Interviewer: An aspartate in a target loop sits at the centre of this site, within reach of both antibody chains. The target is a bacterial HicA family toxin from a type II toxin-antitoxin system, and the binder is an antibody Fv.

The target sequence is MSKFDKLVKRILDGQSISYKEAETLLKKMGFDLRIRGSHHVFSKPDHERNVSLKIRNQLLSYQIRLLQEVLKDHGY

The starting Fv is VH: QVQLVQSGAEVKKPGASVKVSCKASGYTFTHHYIHWVRQAPGQGLEWMGWIRIYSGKTNYAQKVQGRVTMTADTSTSTAYMDLRSLRSDDTAVYYCARKLPNSGMDVWGQGTTVTVSS VL: DIVMTQTPLSLSVTPGQPASISCKSSQSLVFGTGNTYLYWYLQKPGQPPQLLIYEVSNRASGVPDRFSGSGSGTDFTLKISRVEAEDVGIYYCMQTVGYPRTFGQGTKVEIK

Structure prediction before any mutation:
């Protein structure tokens, strides 16, 4: 399994990840990052919901659930 | 095995409405967007909008904004496109197509011919 | 609206020979600093469109490797290295960077 596939599995299993891992995942999925205040906002043309994250060493559970939804939208 | 099956041809008078159905099978309906694309006789493709099945959110082309409603029924895995106040220039074949954010429109329905004439 | 301009509009090809279709957009199809959202579809006679290429150069599942896409920014090309009879139809480019999503006007490919 690739590093990307392993990270996807960790998120779908409900494991926490760092902001840097989330940024890497989202950029690899084609999201573009723009900073709006303290929030890092990720968007892409064919995904209707923006993903807004704050920098953390360990993402909170609601942020992991948000990433799970993003993965489901992409057919994971 | 993955397929989208659309409702049959329609003949309408100007001012009427049409509702085209698009029944999905062979995949998880809620994980995809459904796009609607039409093609007037002898013409190219024109994007009409999409619906995100999971949330019910929509985005419509400005040209049809206010006249179109896209919906979905997850219990029957069916998407619908309702076009109101029909005009003769709405005569076209209407297609539904599924799309993921990380790919193109990879499965298309067979098309539904809508003819609008007096 | 982002205008997608295809050239040529019609192409007549001897079987086994290459074909090339240009698609130019009125605006960059790069979203932010990230990916480029340019697609190619083929509509064979009497059929719905079918996906050939997504995001400039990725072949869809089941698409033969004689089809390739390339380009960047506003200039894109679809190449067919050896045209076969089954490749006859109308080829469309499409963008999903802007709203509304727009297609090129199409390029009809025929066999000589």
């Amino acid at each position: 399994m690739s590093k990307f596939d392993k990270l996807v599995k960790r998120i779908l299993d409900g494991q926490s990840i760092s902001y840097k891992e989330a940024e890497t995942l989202l950029k690899k999925m084609g999201f573009d990052l723009r900073i709006r205040g303290s929030h890092h906002v990720f968007s892409k043309p064919d995904h209707e919901r923006n993903v807004s994250l704050k920098i953390r060493n360990q993402l909170l559970s609601y942020q992991i659930r948000l990433l799970q939804e993003v993965l489901k939208d992409h057919g994971y | 095995q993955v397929q989208l099956v659309q409702s049959g041809a329609e003949v309408k008078k100007p001012g009427a409405s049409v509702k085209v159905s698009c029944k999905a099978s062979g995949y998880t309906f809620t994980h995809h967007y459904i796009h609607w694309v039409r093609q007037a006789p002898g013409q190219g493709l024109e994007w009409m909008g999409w619906i995100r099945i999971y949330s019910g959110k929509t985005n419509y082309a400005q040209k049809v904004q206010g006249r179109v409603t896209m919906t979905a029924d997850t219990s029957t895995s069916t998407a619908y496109m309702d076009l109101r106040s029909l005009r003769s220039d709405d005569t076209a074949v209407y297609y539904c197509a599924r799309k993921l954010p990380n790919s193109g429109m990879d499965v298309w329905g067979q098309g539904t011919t809508v003819t609008v004439s007096s | 609206d982002i205008v997608m301009t295809q050239t040529p509009l019609s192409l007549s090809v001897t079987p086994g020979q290459p074909a090339s279709i240009s698609c130019k957009s009125s605006q960059s199809l790069v979203f932010g600093t990230g990916n480029t959202y340019l697609y190619w579809y083929l509509q064979k006679p009497g059929q719905p469109p079918q996906l050939l290429i997504y995001e400039v150069s990725n072949r869809a599942s089941g698409v033969p490797d004689r089809f390739s896409g390339s380009g960047s920014g506003t200039d894109f090309t679809l190449k067919i290295s050896r045209v076969e009879a089954e490749d006859v139809g109308i080829y469309y480019c499409m963008q999903t960077v802007g709203y509304p999503r727009t297609f090129g006007q199409g390029t009809k490919v025929e066999i000589k």

How do they meet?

Designer: Every structure and outcome here is a computational prediction, untested by experiment. Numbering is sequential along each chain; H: and L: mark the heavy and light chains, and unprefixed residues are the target's. That aspartate, Asp46, forms salt bridges with H:Lys99 and L:Arg101. CDR-L1 covers Pro45 and the nearby strands, while the heavy chain surrounds Glu48 and reaches the helix carrying Asp73 and His74. Each candidate is made from and compared with the incumbent, the best design so far.

Interviewer: What does the substitution L:T96H do?

Designer: L:Thr96, in CDR-L3, touches Asp46 and hydrogen-bonds to it. The candidate is about level by the score, so the incumbent stays. Histidine keeps the contact without the bond, and L:Arg101 loses its salt bridge. New hydrogen bonds from H:Asn102 to Lys44, Asp46 and the Met29 backbone may compensate.

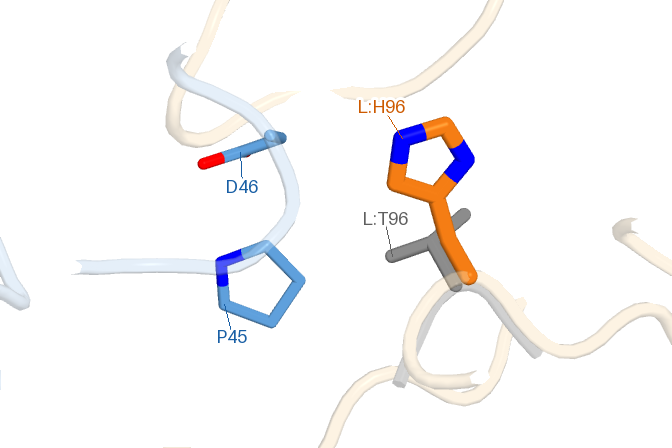
L:T96H beside Pro45 and Asp46, with the old side chain gray, the new one orange and target residues blue. Only one of the repeated predictions is pictured each time, with dashes for its possible hydrogen bonds; the text goes by what most predictions agree on, which may be fewer bonds.

Interviewer: And L:G32D?

Designer: L:Gly32, in CDR-L1, only grazes the target's Asp32. The modelled interface deteriorates. No reliable pose emerges, but repulsion between neighbouring carboxylates is a plausible cause.

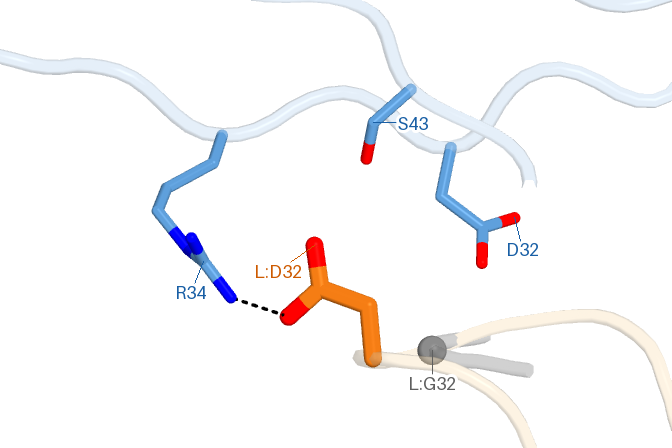
L:G32D with target Asp32, Arg34 and Ser43.

Interviewer: What about L:F31K with L:T33S?

Designer: In the same loop, L:Phe31 lies against Asp32, Ser43, Lys44 and Pro45, and L:Thr33 hydrogen-bonds to Asp32 through backbone and side chain. This candidate is far less likely to bind, by the model. Its placement is uncertain. Lysine probably replaces a flat ring poorly, though serine may contribute.

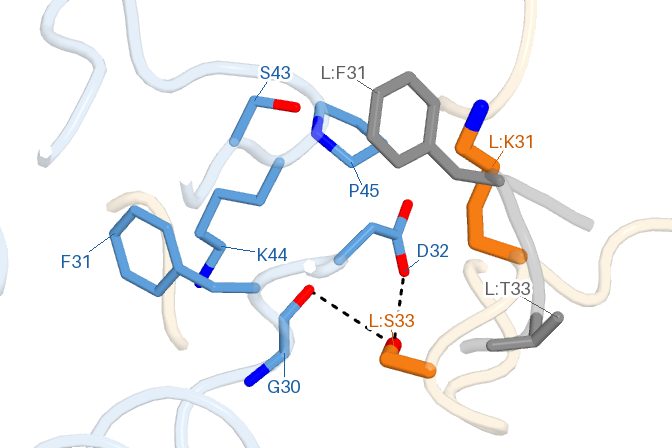
L:F31K and L:T33S near Asp32, Ser43, Lys44 and Pro45.

Interviewer: How do L:T33R and L:Y37E fare?

Designer: L:Thr33 holds Asp32, while L:Tyr37, also in CDR-L1, rests on Pro45 and bonds to the Gly30 backbone. By the score, the pair is far inferior. With no dependable structure, I can only infer that these charged side chains fail to reproduce that close fit.

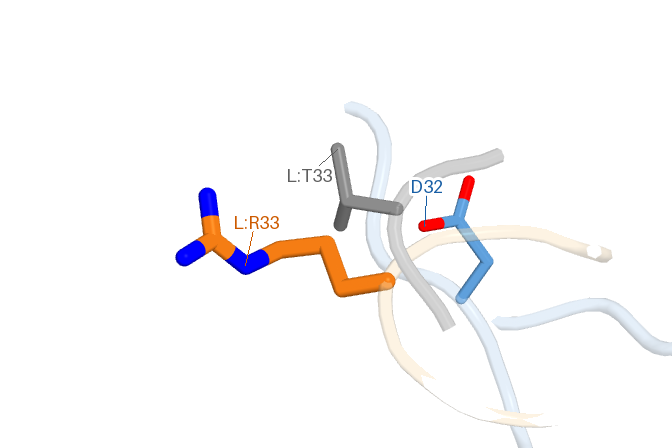
L:T33R near Asp32, with the variant laid onto the earlier design's pose.

Interviewer: What happens with L:F31L alone?

Designer: It removes the ring spanning Asp32 and Ser43 through Pro45. The modelled interface deteriorates sharply, leaving no trustworthy pose. Leucine is still hydrophobic, so this patch seems to need the breadth of an aromatic face.

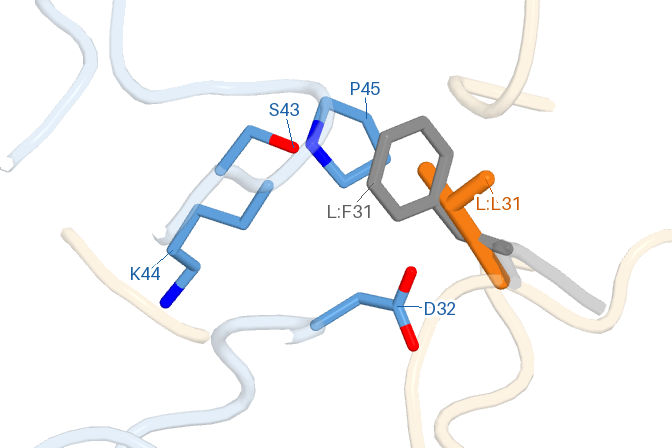
L:F31L superimposed on the earlier design's pose, with Asp32, Ser43, Lys44 and Pro45.

Interviewer: And H:L100H with L:R101I?

Designer: H:Leu100, in CDR-H3, contacts His74 and Gly75. L:Arg101, in CDR-L3, pairs with Asp46 and bonds to the Pro45 backbone. The result is inferior by the score. Histidine merely brushes His74, and isoleucine hardly reaches Asp46. Losing arginine's polar contacts probably matters, but the effects cannot be separated.

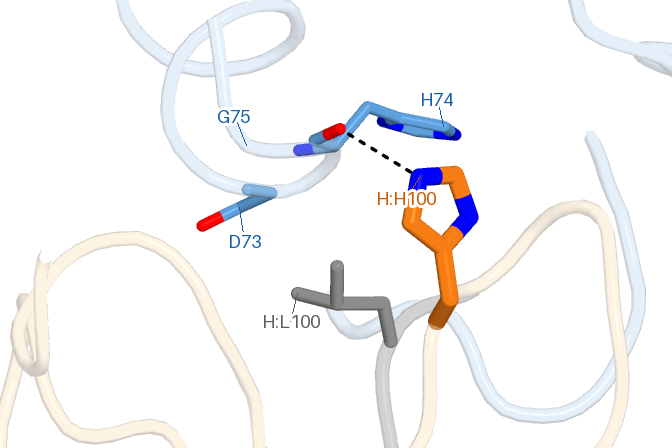
H:L100H beside Asp73, His74 and Gly75.

Interviewer: What of H:M105D with L:G32D?

Designer: H:Met105, in CDR-H3, has no consistent target contact, and L:Gly32 skims Asp32. Binding becomes much less likely, by the model, and the pose is unresolved. The drop exceeds that for L:G32D alone, perhaps because a charge at H:105 disturbs the antibody's own packing.

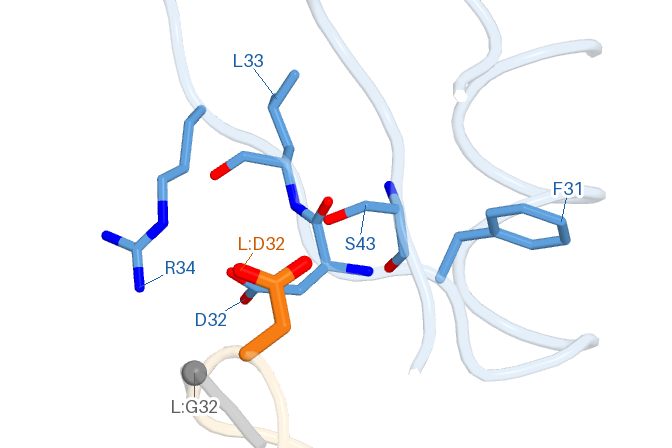
L:G32D laid onto the earlier design's pose, near target Asp32, Arg34 and Ser43.

Interviewer: How about H:Y33R and H:R52I?

Designer: H:Tyr33, in CDR-H1, leans on Glu48 and bonds to its backbone. H:Arg52, in CDR-H2, makes salt bridges with Glu48 and Asp73. The modelled interface deteriorates. The new arginine pairs with Asp73 and bonds to the Asp46 backbone, while isoleucine scarcely meets Asp73. Neither holds Glu48, which may explain the loss.

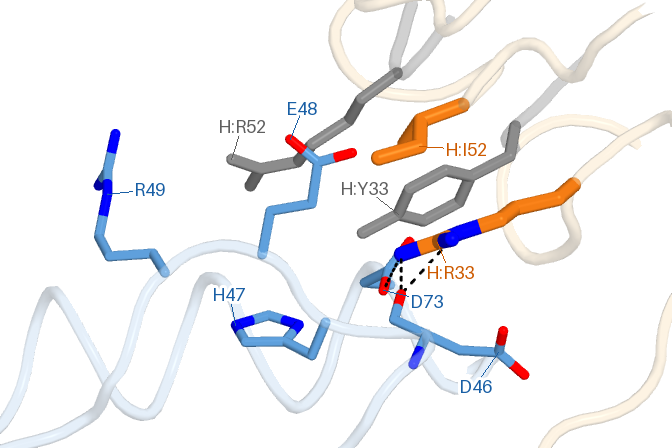
H:Y33R and H:R52I with Asp46, His47, Glu48, Arg49 and Asp73.

Interviewer: And H:H31Y with L:F31L?

Designer: H:His31, in CDR-H1, lightly touches Lys72 and Asp73, and L:Phe31 covers the Pro45 patch. The candidate is far inferior by the score and cannot be placed reliably. L:F31L alone does similar damage, so this says little about the tyrosine.

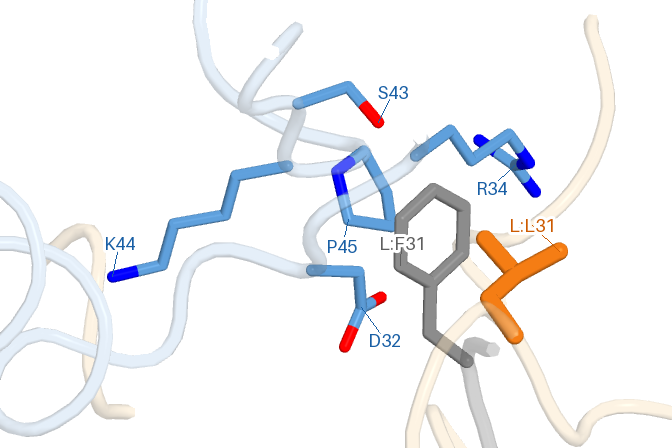
L:F31L among Asp32, Arg34, Ser43, Lys44 and Pro45.

Interviewer: What do H:Y54E and L:Y37N give?

Designer: H:Tyr54, in CDR-H2, just reaches Glu69, whereas L:Tyr37 engages Gly30 and Pro45. The modelled interface deteriorates badly, with no settled pose. Asparagine may be too short to do the light-chain tyrosine's job, although neither substitution is isolated.

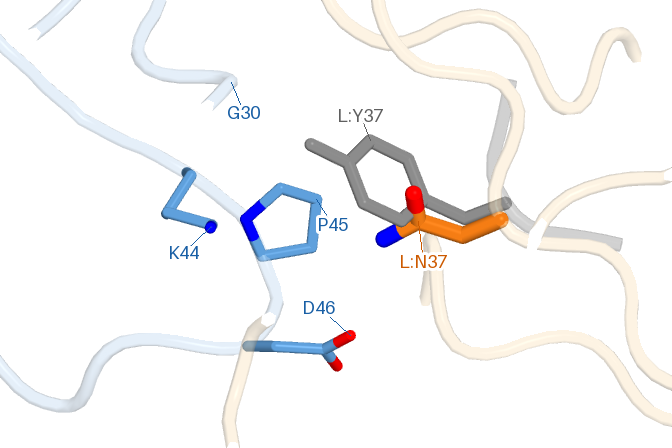
L:Y37N with Gly30, Lys44, Pro45 and Asp46.

Interviewer: And H:Y54D with H:L100R?

Designer: H:Tyr54 has that marginal contact with Glu69, and H:Leu100 sits against His74 and Gly75. The modelled interface improves, making this the incumbent. Arginine keeps the Gly75 contact and hydrogen-bonds to the Lys72 backbone, while aspartate lies near the like-charged Asp73. A positive donor plausibly suits the carbonyls at a helix end, but the gain belongs to the pair.

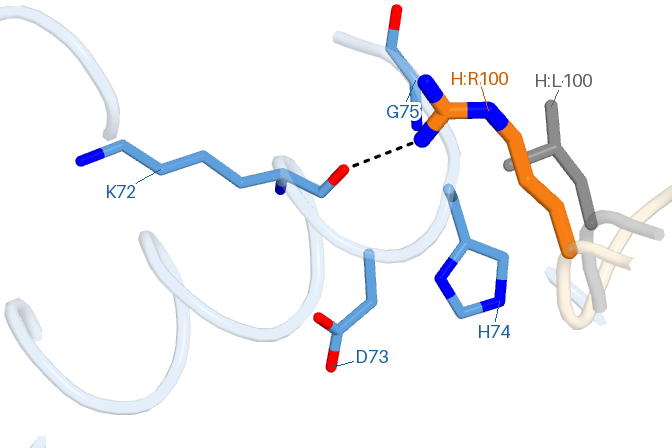
H:L100R beside Lys72, Asp73, His74 and Gly75.

Interviewer: What about H:R52F with L:F31L?

Designer: In this incumbent, H:Arg52 touches Glu48 and pairs with Asp73, and L:Phe31 covers Asp32, Lys44 and Pro45. By the model, the candidate is much less likely to bind. The new phenylalanine meets Glu48 and Arg49, but leucine retains only Pro45. That shrunken coverage fits the other L:F31L results, leaving the effect of H:R52F unclear.

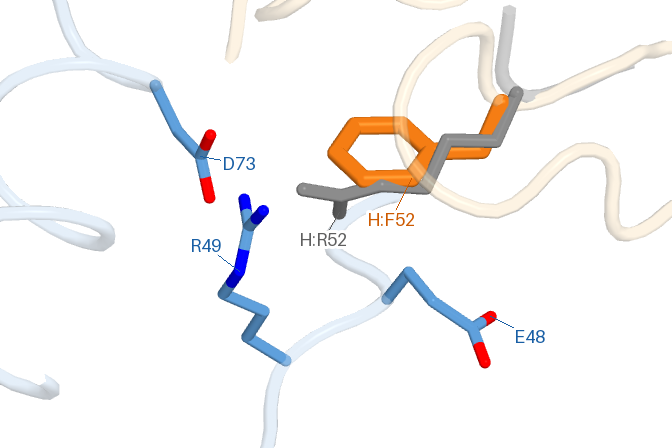
H:R52F with Glu48, Arg49 and Asp73.

Interviewer: How does H:N102V do?

Designer: H:Asn102, in CDR-H3, rests against His74 and bonds to its backbone. Valine is far inferior by the score. Its contacts cannot be read with confidence, but a branched, nonpolar side chain probably suits this hydrogen-bonding position poorly.

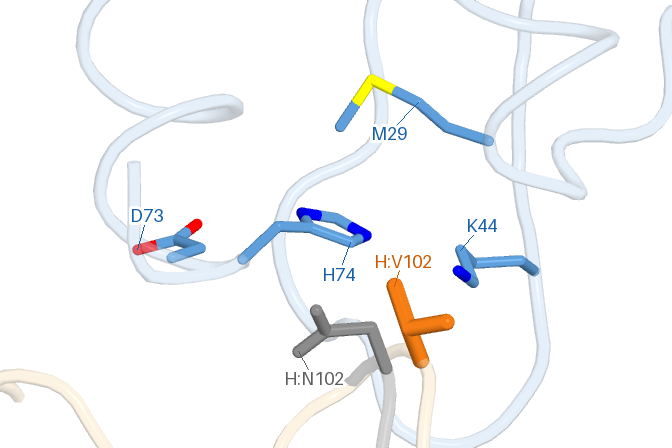
H:N102V near Met29, Lys44, Asp73 and His74.

Interviewer: And L:F31Y with L:T96Y?

Designer: L:Phe31 lies over Asp32, Lys44 and Pro45, and L:Thr96 bonds to Asp46. This candidate is more likely to bind, by the model, and becomes the incumbent. L:Tyr31 keeps the ring contacts and adds a hydrogen bond to Ser43, while L:Tyr96 covers Pro45 and Asp46. H:Asn102 trades its His74 bond for bonds to Met29, Lys44 and Asp46, and H:Arg100 loses its Lys72 bond. Fuller enclosure of the target loop may explain the gain.

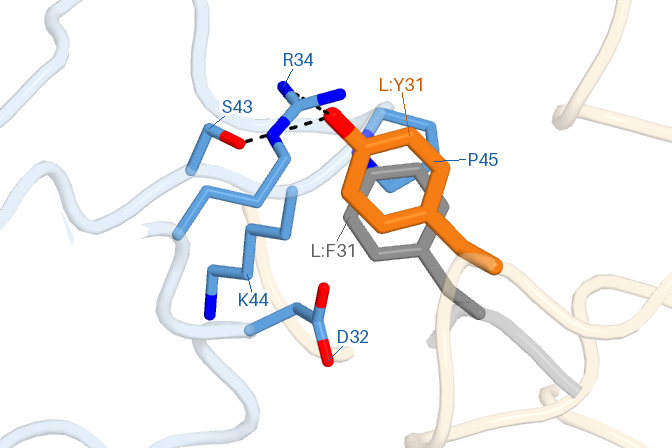
L:F31Y among Asp32, Arg34, Ser43, Lys44 and Pro45.

Interviewer: What does the reversal L:Y96T show?

Designer: It takes the ring off Pro45 and Asp46. The modelled interface deteriorates, so L:Tyr96 stays. Threonine regains its Asp46 bond, but H:Asn102 loses its new ones. Tyrosine therefore contributes in its own right here. Since histidine brings the same H:Asn102 bonds without a net gain, covering Pro45 may be what distinguishes tyrosine.

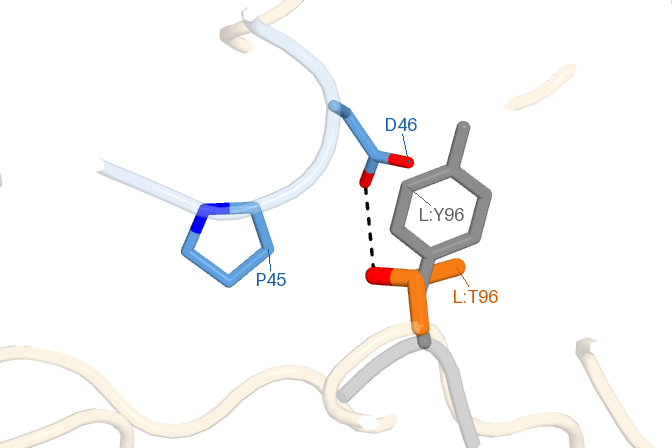
L:Y96T beside Pro45 and Asp46.

Interviewer: And H:R52L?

Designer: In the current incumbent, H:Arg52 has no salt bridge and sits near the positive Arg49. Leucine is superior by the score and is carried forward. It nestles against Glu48, while H:Tyr33 shifts its packing from Glu48 to Asp46. The likely benefit is relief of charge repulsion, along with a nonpolar contact.

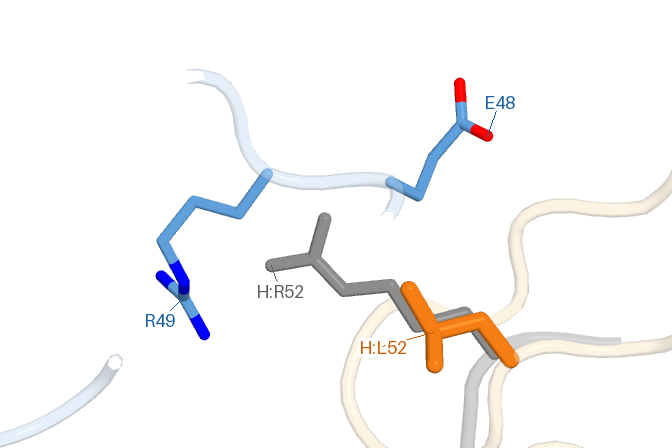
H:R52L with Glu48 and Arg49.

Interviewer: How about H:Y33W with H:L52I?

Designer: H:Tyr33 contacts Asp46 and bonds to the Glu48 backbone, and H:Leu52 touches Glu48. The pair is less likely to bind, by the model. Tryptophan spreads across Asp46, His47 and Glu48 without that bond, isoleucine still meets Glu48, and H:His31 loses a bond to Asp73. The extra surface apparently fails to repay the lost hydrogen bonds, though either substitution could be responsible.

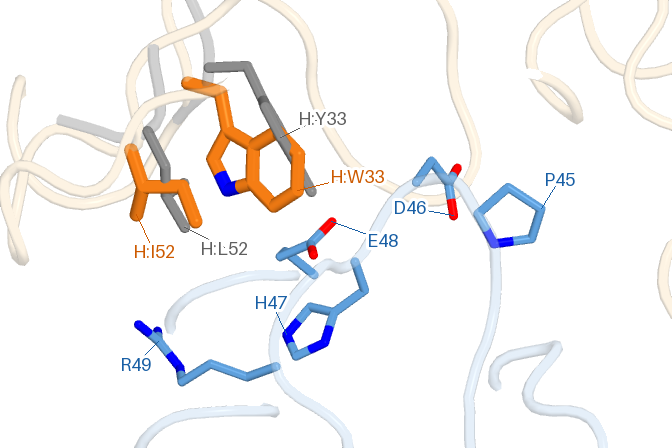
H:Y33W and H:L52I along the loop from Pro45 to Arg49.

Interviewer: What does L:Y31G do?

Designer: L:Tyr31 spans Asp32, Ser43, Lys44 and Pro45, bonding to Ser43. The modelled interface deteriorates severely. Glycine makes no lasting target contact, which again suggests that this patch needs a ring.

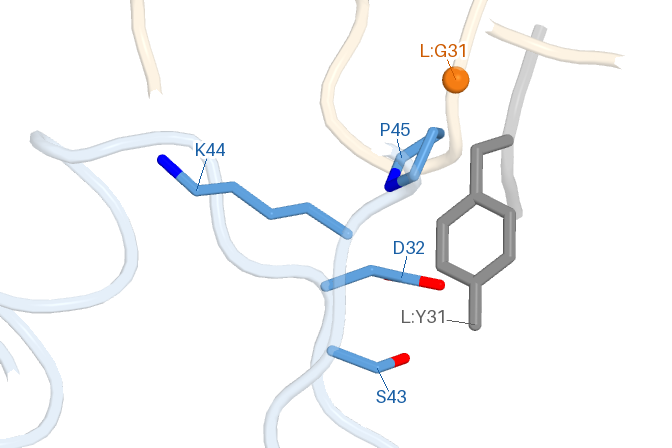
L:Y31G with Asp32, Ser43, Lys44 and Pro45.

Interviewer: Which design ranks highest overall?

Designer: The one carrying H:R52L, H:Y54D, H:L100R, L:F31Y and L:T96Y. It is far superior to the start by the score, and its interface is confidently predicted.

Its sequence is VH: QVQLVQSGAEVKKPGASVKVSCKASGYTFTHHYIHWVRQAPGQGLEWMGWILIDSGKTNYAQKVQGRVTMTADTSTSTAYMDLRSLRSDDTAVYYCARKRPNSGMDVWGQGTTVTVSS VL: DIVMTQTPLSLSVTPGQPASISCKSSQSLVYGTGNTYLYWYLQKPGQPPQLLIYEVSNRASGVPDRFSGSGSGTDFTLKISRVEAEDVGIYYCMQYVGYPRTFGQGTKVEIK

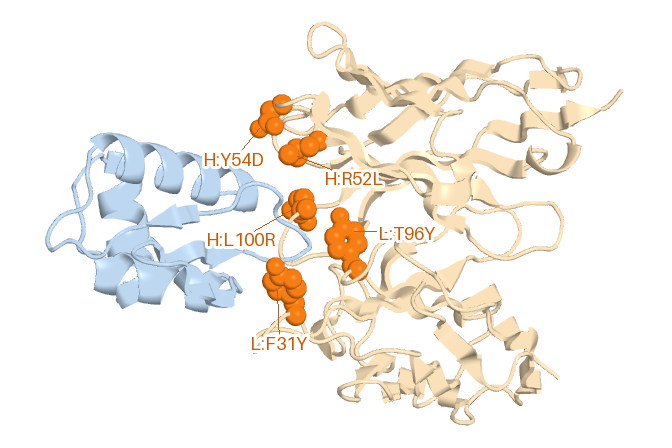
The whole final complex, with the target pale blue, the binder pale orange and side chains that differ from the start as orange spheres.

Interviewer: What does this target want from a binder?

Designer: The predictions favor aromatic rings around Pro45, with tyrosines at L:31, L:37 and L:96. Single substitutions support the rings at L:31 and L:96, whereas the evidence for L:37 comes from pairs. They also favor polar partners for the acids: H:Lys99 and H:Asn102 at Asp46, and L:Thr33 at Asp32. Around Glu48, the preferred design has H:Tyr33 bonding to the backbone, H:Trp50 and an uncharged H:Leu52 supplying packing, and H:Lys57 forming a salt bridge. H:Arg100 and H:Asp54, which ends up paired with Arg49, are supported only together.

The predictions argue against leucine or glycine at L:31, an acid at L:32 facing the target's Asp32, and valine at H:102. More tentatively, they discourage giving up the backbone hydrogen bonds made by H:Tyr33 and L:Arg101, or putting a negative charge at H:105.